# A nanobody interface on a Mobiluncus mulieris helix-turn-helix protein

A leucine on a loop between helices marks this site, offering a nonpolar surface among charged neighbours. It belongs to the target, a DNA-binding helix-turn-helix protein from Mobiluncus mulieris, and the binder is a 115-residue nanobody (VHH).

Target sequence: MSNAIAVRRVRLADMARKPREIRELDKALSAILKAIWIKSGLLQKDLGDEIGVSQDRISTVLRGLSPIGVGEADALCQALGLDLLPVLAAAEWMVYGQPPEGFTRQEQIDVAALFEAAARYRD

Starting nanobody: EVQLVESGGGLVQTGDSLRLSCAASGSTAEPSEMAWFRQAPGKQRELVARVNNYGSILYADFAKVRFTISRDTAKQTVYLQMSSLRPEDTAVYYCAVLVRYERYWGQGTQVTVSS

The two are predicted to dock like this:
Amino acid sequence: MSNAIAVRRVRLADMARKPREIRELDKALSAILKAIWIKSGLLQKDLGDEIGVSQDRISTVLRGLSPIGVGEADALCQALGLDLLPVLAAAEWMVYGQPPEGFTRQEQIDVAALFEAAARYRD
Amino acid sequence: EVQLVESGGGLVQTGDSLRLSCAASGSTAEPSEMAWFRQAPGKQRELVARVNNYGSILYADFAKVRFTISRDTAKQTVYLQMSSLRPEDTAVYYCAVLVRYERYWGQGTQVTVSS
Repeated sequence: MSNAIAVRRVRLADMARKPREIRELDKALSAILKAIWIKSGLLQKDLGDEIGVSQDRISTVLRGLSPIGVGEADALCQALGLDLLPVLAAAEWMVYGQPPEGFTRQEQIDVAALFEAAARYRD
Repeated sequence: EVQLVESGGGLVQTGDSLRLSCAASGSTAEPSEMAWFRQAPGKQRELVARVNNYGSILYADFAKVRFTISRDTAKQTVYLQMSSLRPEDTAVYYCAVLVRYERYWGQGTQVTVSS
């Protein structure tokens, strides 16, 4: 710490986020996407080509080894025939143990189906 | 329960065209994806093409030029137009749909392309 900084001030923690931690919600999201990808029969390369990312990126995300950005998750969901919101709700259910509220009956059925599909293909 | 009825397979000559159809019935939910797969003797089943509920179409590399997938949403029917057929396209072609995140398969229709 330079003398220009340290003399009169205490800096609040500078945030360092490399490498970024993989949180439980990230893992749950990856598990759901992996379960549906397995059922799709699509090659990871073809899925990556569709959404504009590498096969290695698809593999890394689906294995739960890297968090996925919101826009990337939306694109991957669309390529898999999924709506993003039910997928996120199922992921939250997996992490927090509580079924989501505020969904229509059909949405609740969809969320439950995603939740159950992921349970079969975790890890 | 989802039922799939495939039709249009058969024996054809190299260079011919063939159109496969598959109608889905028995579900209260519309399929989120309709697809064609194929399996040649001694090989693993492979995707040919699929169309999803966002209108996204994906073709395997071997199919991109010669095959066209389309759907009739009102009839819950998917088609595969195959052109310039070659002996290596000989396989059982399977219709598949994804309904409520479960995959359902047809019994398959044989396509045989003689040289």

All structures and all effects on binding are computed, not measured. Residues are numbered sequentially along each chain, not by an antibody scheme.

In the starting model, the binder's CDR2 spans target L42, D46, E50 and the stretch from Q78 to D83. CDR3 meets target K39 and S40 and sets its Y101 against a largely nonpolar patch. Each step makes one mutation in the best design so far.

## CDR2 against target E50 and Q78 to D83

The first step is R50I in CDR2. Binder R50 lies against target L42, forms a salt bridge with E50 and hydrogen-bonds to the A79 backbone. Predicted binding is much weaker with isoleucine, and the mutation is dropped. No reliable pose emerges, probably because a short hydrocarbon can replace neither polar interaction.

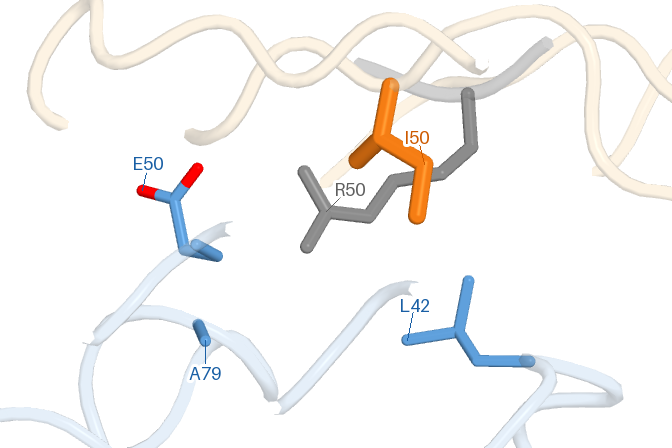
R50I is shown with the old side chain in gray, the new one in orange, and target L42, E50 and A79 in blue. Here and below, any dashes link polar atoms that lie close in one sampled model; the text follows the consensus of the predictions, so the two can differ.

Y54F removes the hydroxyl from a CDR2 tyrosine that rests on target Q78, G81 and L82 and hydrogen-bonds to D83 and the L82 backbone. Predicted binding is essentially unchanged, so tyrosine stays. Phenylalanine keeps the packing without the hydrogen bonds, and binder F37 loses contact with target G81's counterpart in the other loop, G41. The ring appears to supply most of the tyrosine's contribution.

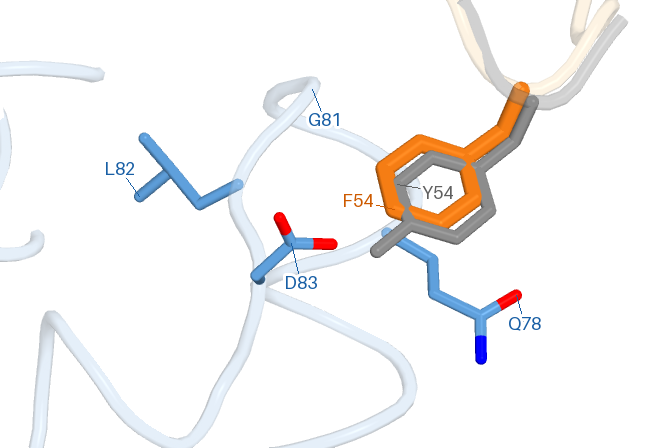
Y54F is shown beside target Q78, G81, L82 and D83.

R50L puts leucine in place of the arginine that links target L42, E50 and A79. The result is far weaker predicted binding, and arginine is retained. The variant cannot be placed with confidence, which suggests that nonpolar bulk near L42 is no substitute for the charged group.

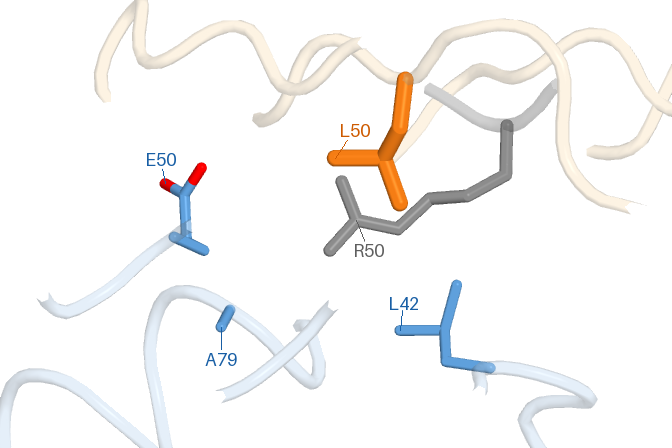
R50L is shown with target L42, E50 and A79.

Y54W enlarges the ring that lies on target Q78, G81 and L82 and bonds to D83. Predicted binding hardly moves, and the mutation is not kept. Tryptophan preserves the packing and the L82 backbone bond, but touches D83 without a hydrogen bond. This surface seems to accommodate a larger ring without rewarding it.

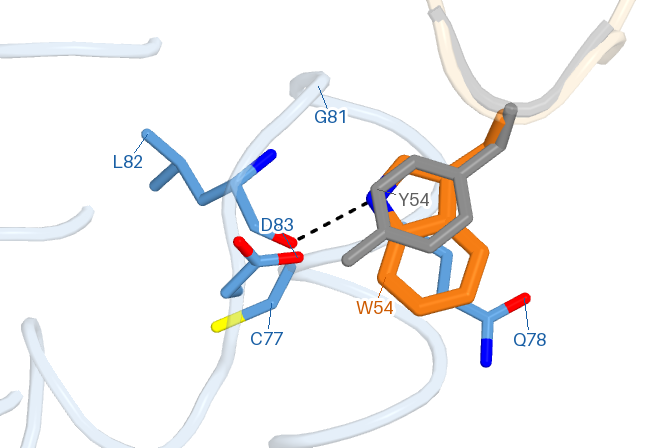
Y54W is shown among target C77, Q78, G81, L82 and D83.

N52D changes a CDR2 asparagine that hydrogen-bonds to the backbone of target Q78 and A79, near the end of a helix. Binding is predicted to be much weaker, so asparagine remains. The pose is uncertain, but chemistry offers a likely reason. Carbonyl oxygens at a helix end need donors, and aspartate replaces the donating amide with a repelling negative charge.

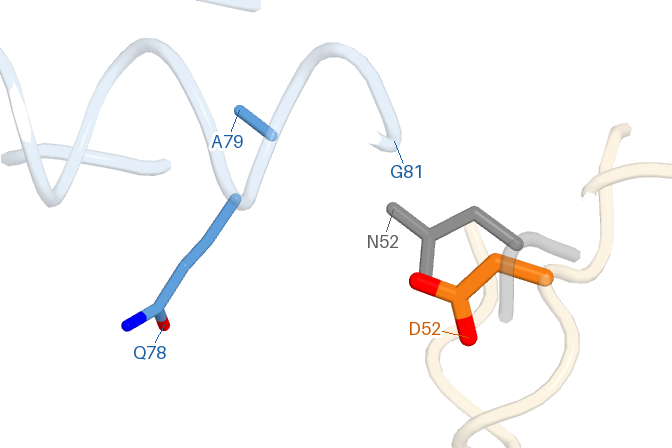
N52D is shown near target Q78, A79 and G81.

## Both sides of the target's L42 loop

L98I moves the branch point of a CDR3 leucine that only grazes target K39 and L80. Predicted binding is stronger, and L98I is carried forward. Isoleucine lightly brushes target K39 and S40, while the contact between binder F37 and target G41 disappears. These marginal contacts do not explain the gain.

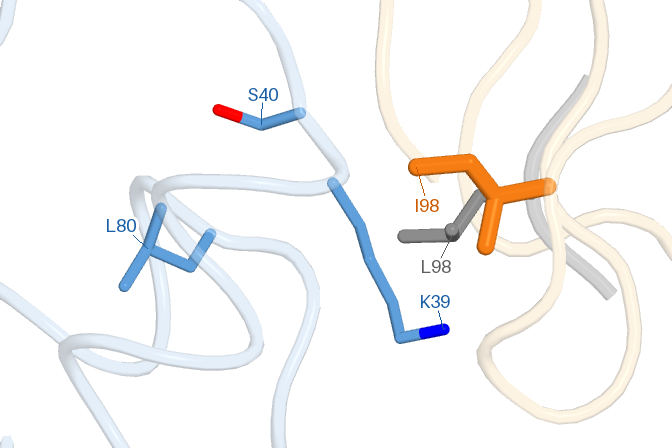
L98I is shown with target K39, S40 and L80.

L58Y introduces an aromatic ring where a CDR2 leucine sits against target L42 and D46. Relative to the L98I design, predicted binding is far weaker, and leucine stays. No dependable pose is found. The longer, more rigid tyrosine may not fit the space that leucine fills.

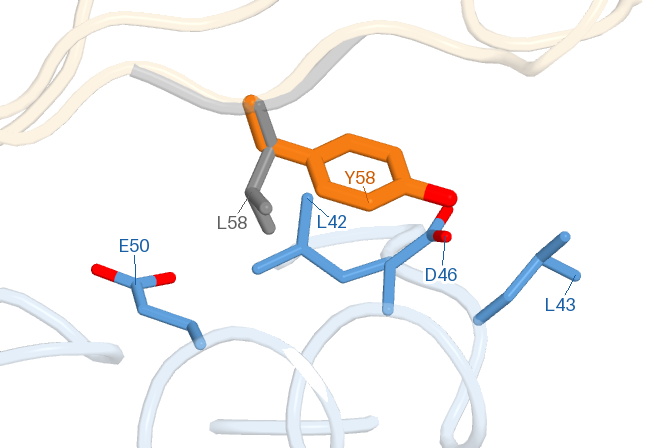
The L58Y variant is laid onto the earlier design's pose, with target L42, L43, D46 and E50.

## CDR2 and CDR1 along the target's loops and helix ends

Y54L substitutes a branched aliphatic chain for the tyrosine that covers target Q78, G81 and L82 and bonds to D83. Predicted binding weakens sharply, and the mutation is discarded. The complex has no well-defined pose. Since phenylalanine is tolerated without the hydrogen bonds, the likelier cause is the loss of a flat face against the backbone around G81.

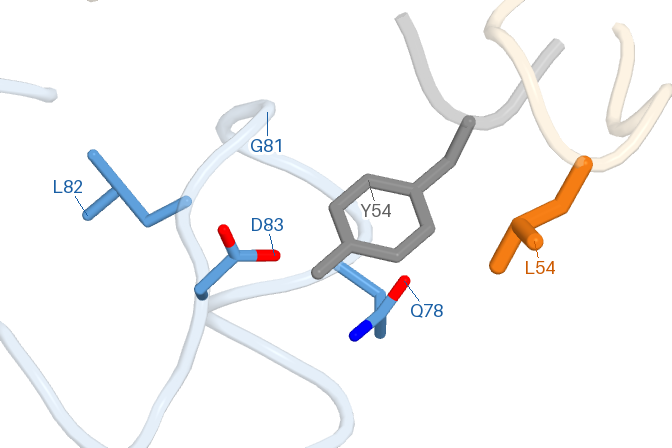
Y54L is shown beside target Q78, G81, L82 and D83.

R50K keeps the positive charge of the arginine that contacts target L42, E50 and the A79 backbone. Much weaker predicted binding follows, so arginine is kept. The lysine variant gives no trustworthy pose. Charge alone appears insufficient, perhaps because only arginine's broad guanidinium group can engage E50 and A79 together.

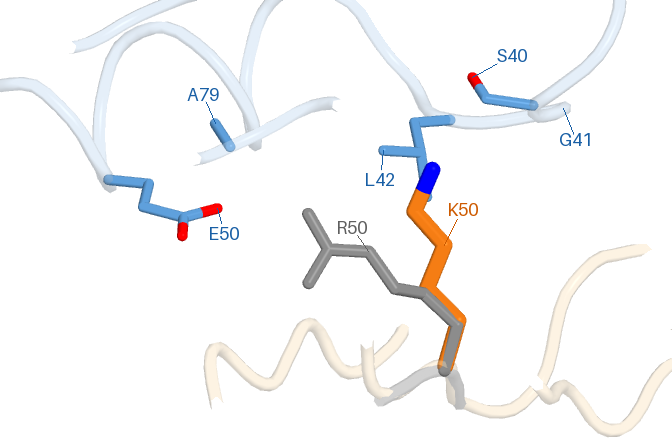
The R50K variant is laid onto the earlier design's pose, with target S40, G41, L42, E50 and A79.

E33L replaces a CDR1 glutamate that scarcely reaches target S40. Predicted binding is weaker, and the mutation is not adopted. Leucine does settle against S40, and binder F37, L47 and I98 gain contacts with target G41, L42 and K39, respectively. However, binder N52 and R103 lose their bonds to the backbone of target A79 and S40, and binder L58 leaves target L42. These losses may outweigh the added packing.

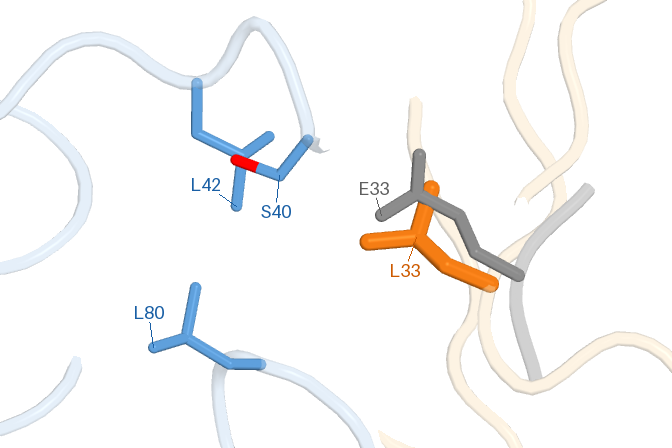
E33L is shown near target S40, L42 and L80.

S56T adds a methyl group to the CDR2 serine that hydrogen-bonds to target E50. This step weakens predicted binding, and serine is retained. Threonine still has a hydroxyl, so crowding or a changed loop shape is a possible cause, but the pose is too uncertain to tell.

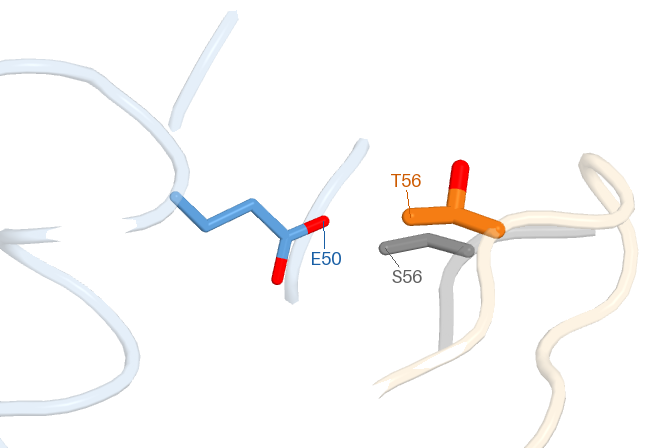
S56T is shown next to target E50.

Y54H places an imidazole where tyrosine contacts target Q78, G81, L82 and D83. Predicted binding becomes stronger, making Y54H/L98I the best design so far. Histidine lies on Q78 and G81, keeps the bonds to D83 and the L82 backbone, and adds a hydrogen bond to Q78. A compact ring that is both flat and polar seems to suit this surface, even without packing against L82.

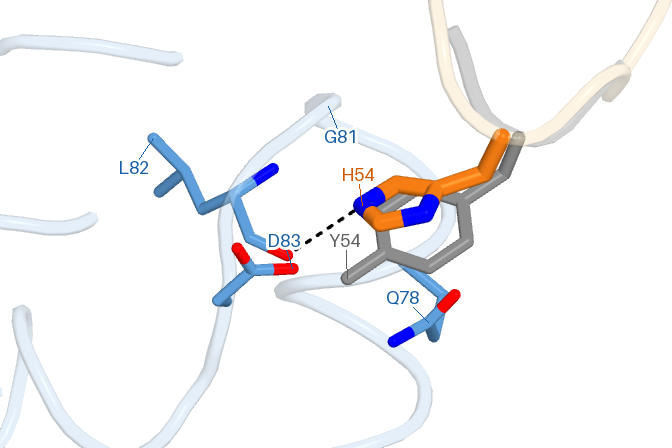
Y54H is shown with target Q78, G81, L82 and D83.

R50V shortens the side chain that rests on target L42 and bonds to E50 and A79. Compared with Y54H/L98I, predicted binding is weaker, and arginine stays. Valine still touches L42, and binder I98 gains contact with target K39, but the salt bridge and backbone bond are gone. This supports the inference that the position depends on arginine's polar end.

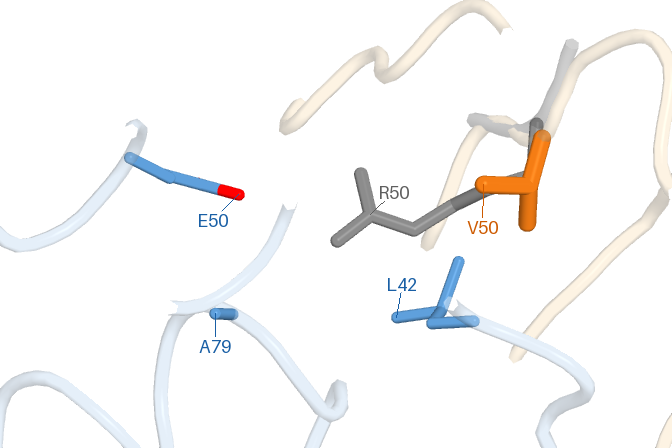
R50V is shown beside target L42, E50 and A79.

E33M exchanges the CDR1 glutamate, in only glancing contact with target S40, for methionine. Predicted binding is much stronger, and E33M/Y54H/L98I becomes the best design so far. Methionine packs against S40, binder S32 meets target G81, and binder I98 meets target K39. Binder R103 gives up S40 and bonds to the backbone of target I38, while binder S56 loses its bond to target E50. Leucine also removes the charge and reaches S40, so the benefit may come from methionine's flexible, unbranched chain fitting without disturbing binder N52.

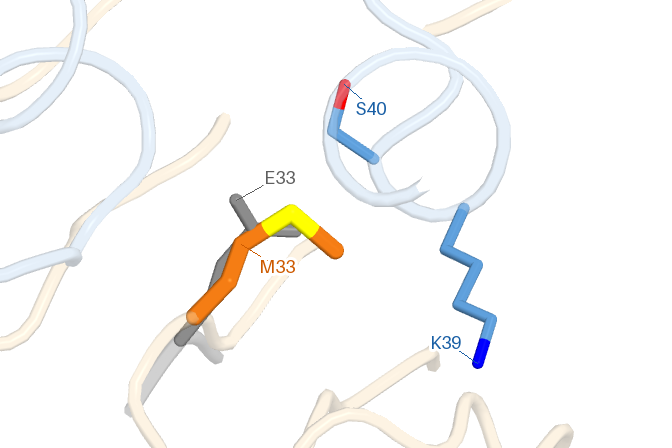
E33M is shown with target K39 and S40.

H54R alters the histidine that, in the current model, rests on target Q78 and G81 and hydrogen-bonds only to the L82 backbone. Predicted binding is about the same, so histidine is kept. Arginine preserves these contacts and adds a hydrogen bond to Q78 and a salt bridge with D83, and binder S56 regains target E50. Its planar guanidinium may stand in for a ring, with the extra bonds offset by the cost of ordering a long side chain.

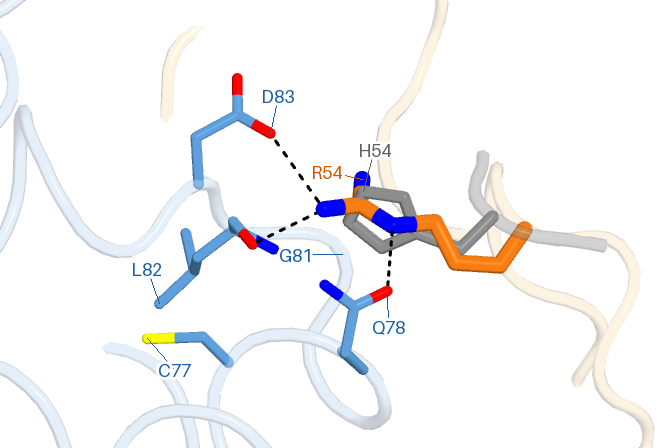
H54R is shown among target C77, Q78, G81, L82 and D83.

## Contacts at target D46, K39 and G81

L58V trims the CDR2 leucine, which now lies against target D46 and E50. The variant has far weaker predicted binding and is set aside. Valine makes no consistent contact with the target, binder N53 loses its hold on target G81, and binder I98 parts from target S40. Taken with L58Y, this suggests a narrow size requirement, with valine too short and tyrosine too large.

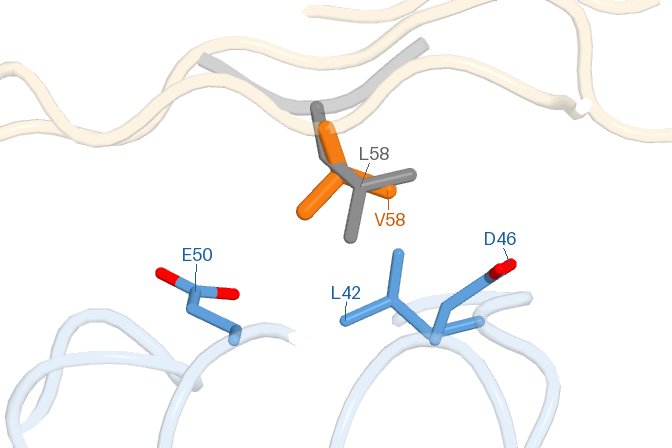
L58V is shown near target L42, D46 and E50.

R103E reverses the charge of a CDR3 arginine that leans on target K39 and hydrogen-bonds to the backbone of I38 and K39. Predicted binding is weaker, and arginine remains. Glutamate stays against K39 and forms a salt bridge with it, and binder S56 again bonds to target E50, but the backbone bonds are lost. The new ion pair is probably worth less, especially as binder E102 already pairs with K39.

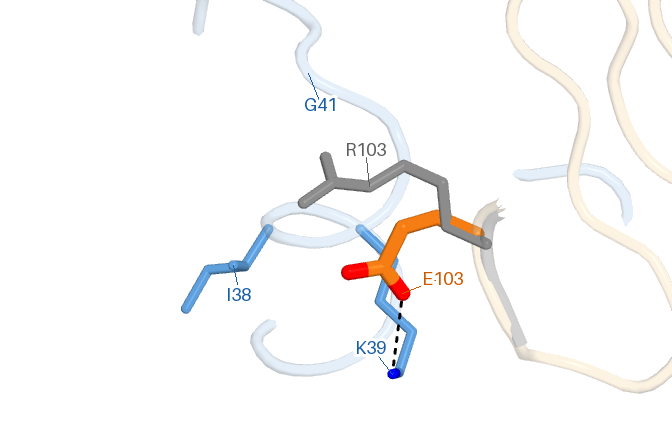
R103E is shown with target I38, K39 and G41.

N53D converts a CDR2 asparagine that touches target G81 and hydrogen-bonds to its backbone. Predicted binding turns out much weaker, and the mutation is dropped. Aspartate hardly reaches G81, and binder N52 loses its bond to target A79, although binder S56 regains target E50. As with N52D, a carboxylate is probably a poor partner for backbone carbonyls.

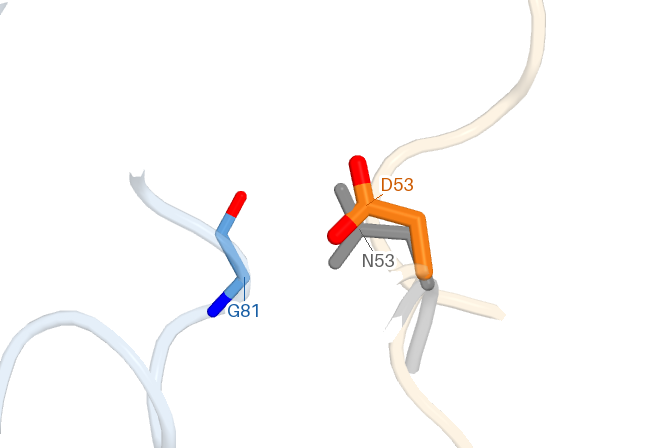
N53D is shown next to target G81.

## The whole interface

The best design overall is E33M/Y54H/L98I, whose predicted binding is much stronger than that of the starting nanobody. Its interface is modelled with confidence.

Final nanobody: EVQLVESGGGLVQTGDSLRLSCAASGSTAEPSMMAWFRQAPGKQRELVARVNNHGSILYADFAKVRFTISRDTAKQTVYLQMSSLRPEDTAVYYCAVIVRYERYWGQGTQVTVSS

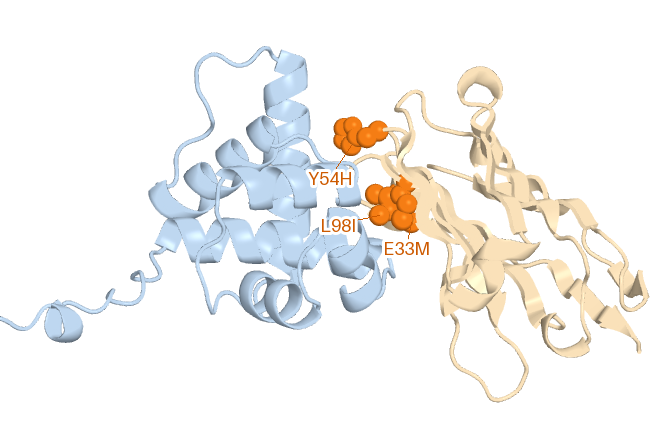
The final complex is shown with the target in pale blue, the binder in pale orange, and the side chains changed by E33M/Y54H/L98I as orange spheres.

The predictions favor a binder that offers hydrogen-bond donors to the backbone at this target's helix ends and adjoining loops. In CDR2, that means arginine at 50 to span target L42, E50 and A79, and asparagines at 52 and 53 for the backbone of target Q78, A79 and G81. In CDR3, arginine at 103 does similar work at target I38 and K39.

Around these residues, the predictions favor particular shapes. Binder position 54 does best with a flat, polar group, either histidine or arginine, against target Q78 and G81. Position 33 prefers flexible methionine against target S40, while 58 prefers leucine, 56 serine and 98 isoleucine. Binder Y101 covers target I36, L82, D110, A113 and L114, binder E102 pairs with target K39 and R120, and framework F37 and L47 meet target G41 and L42. No step varies these last positions, so their importance is inferred from contacts alone.

The changes to avoid, according to the predictions, are acidic residues at binder positions 52, 53 and 103, lysine or aliphatic residues at 50, leucine at 33 or 54, threonine at 56, and a shorter or much bulkier side chain at 58.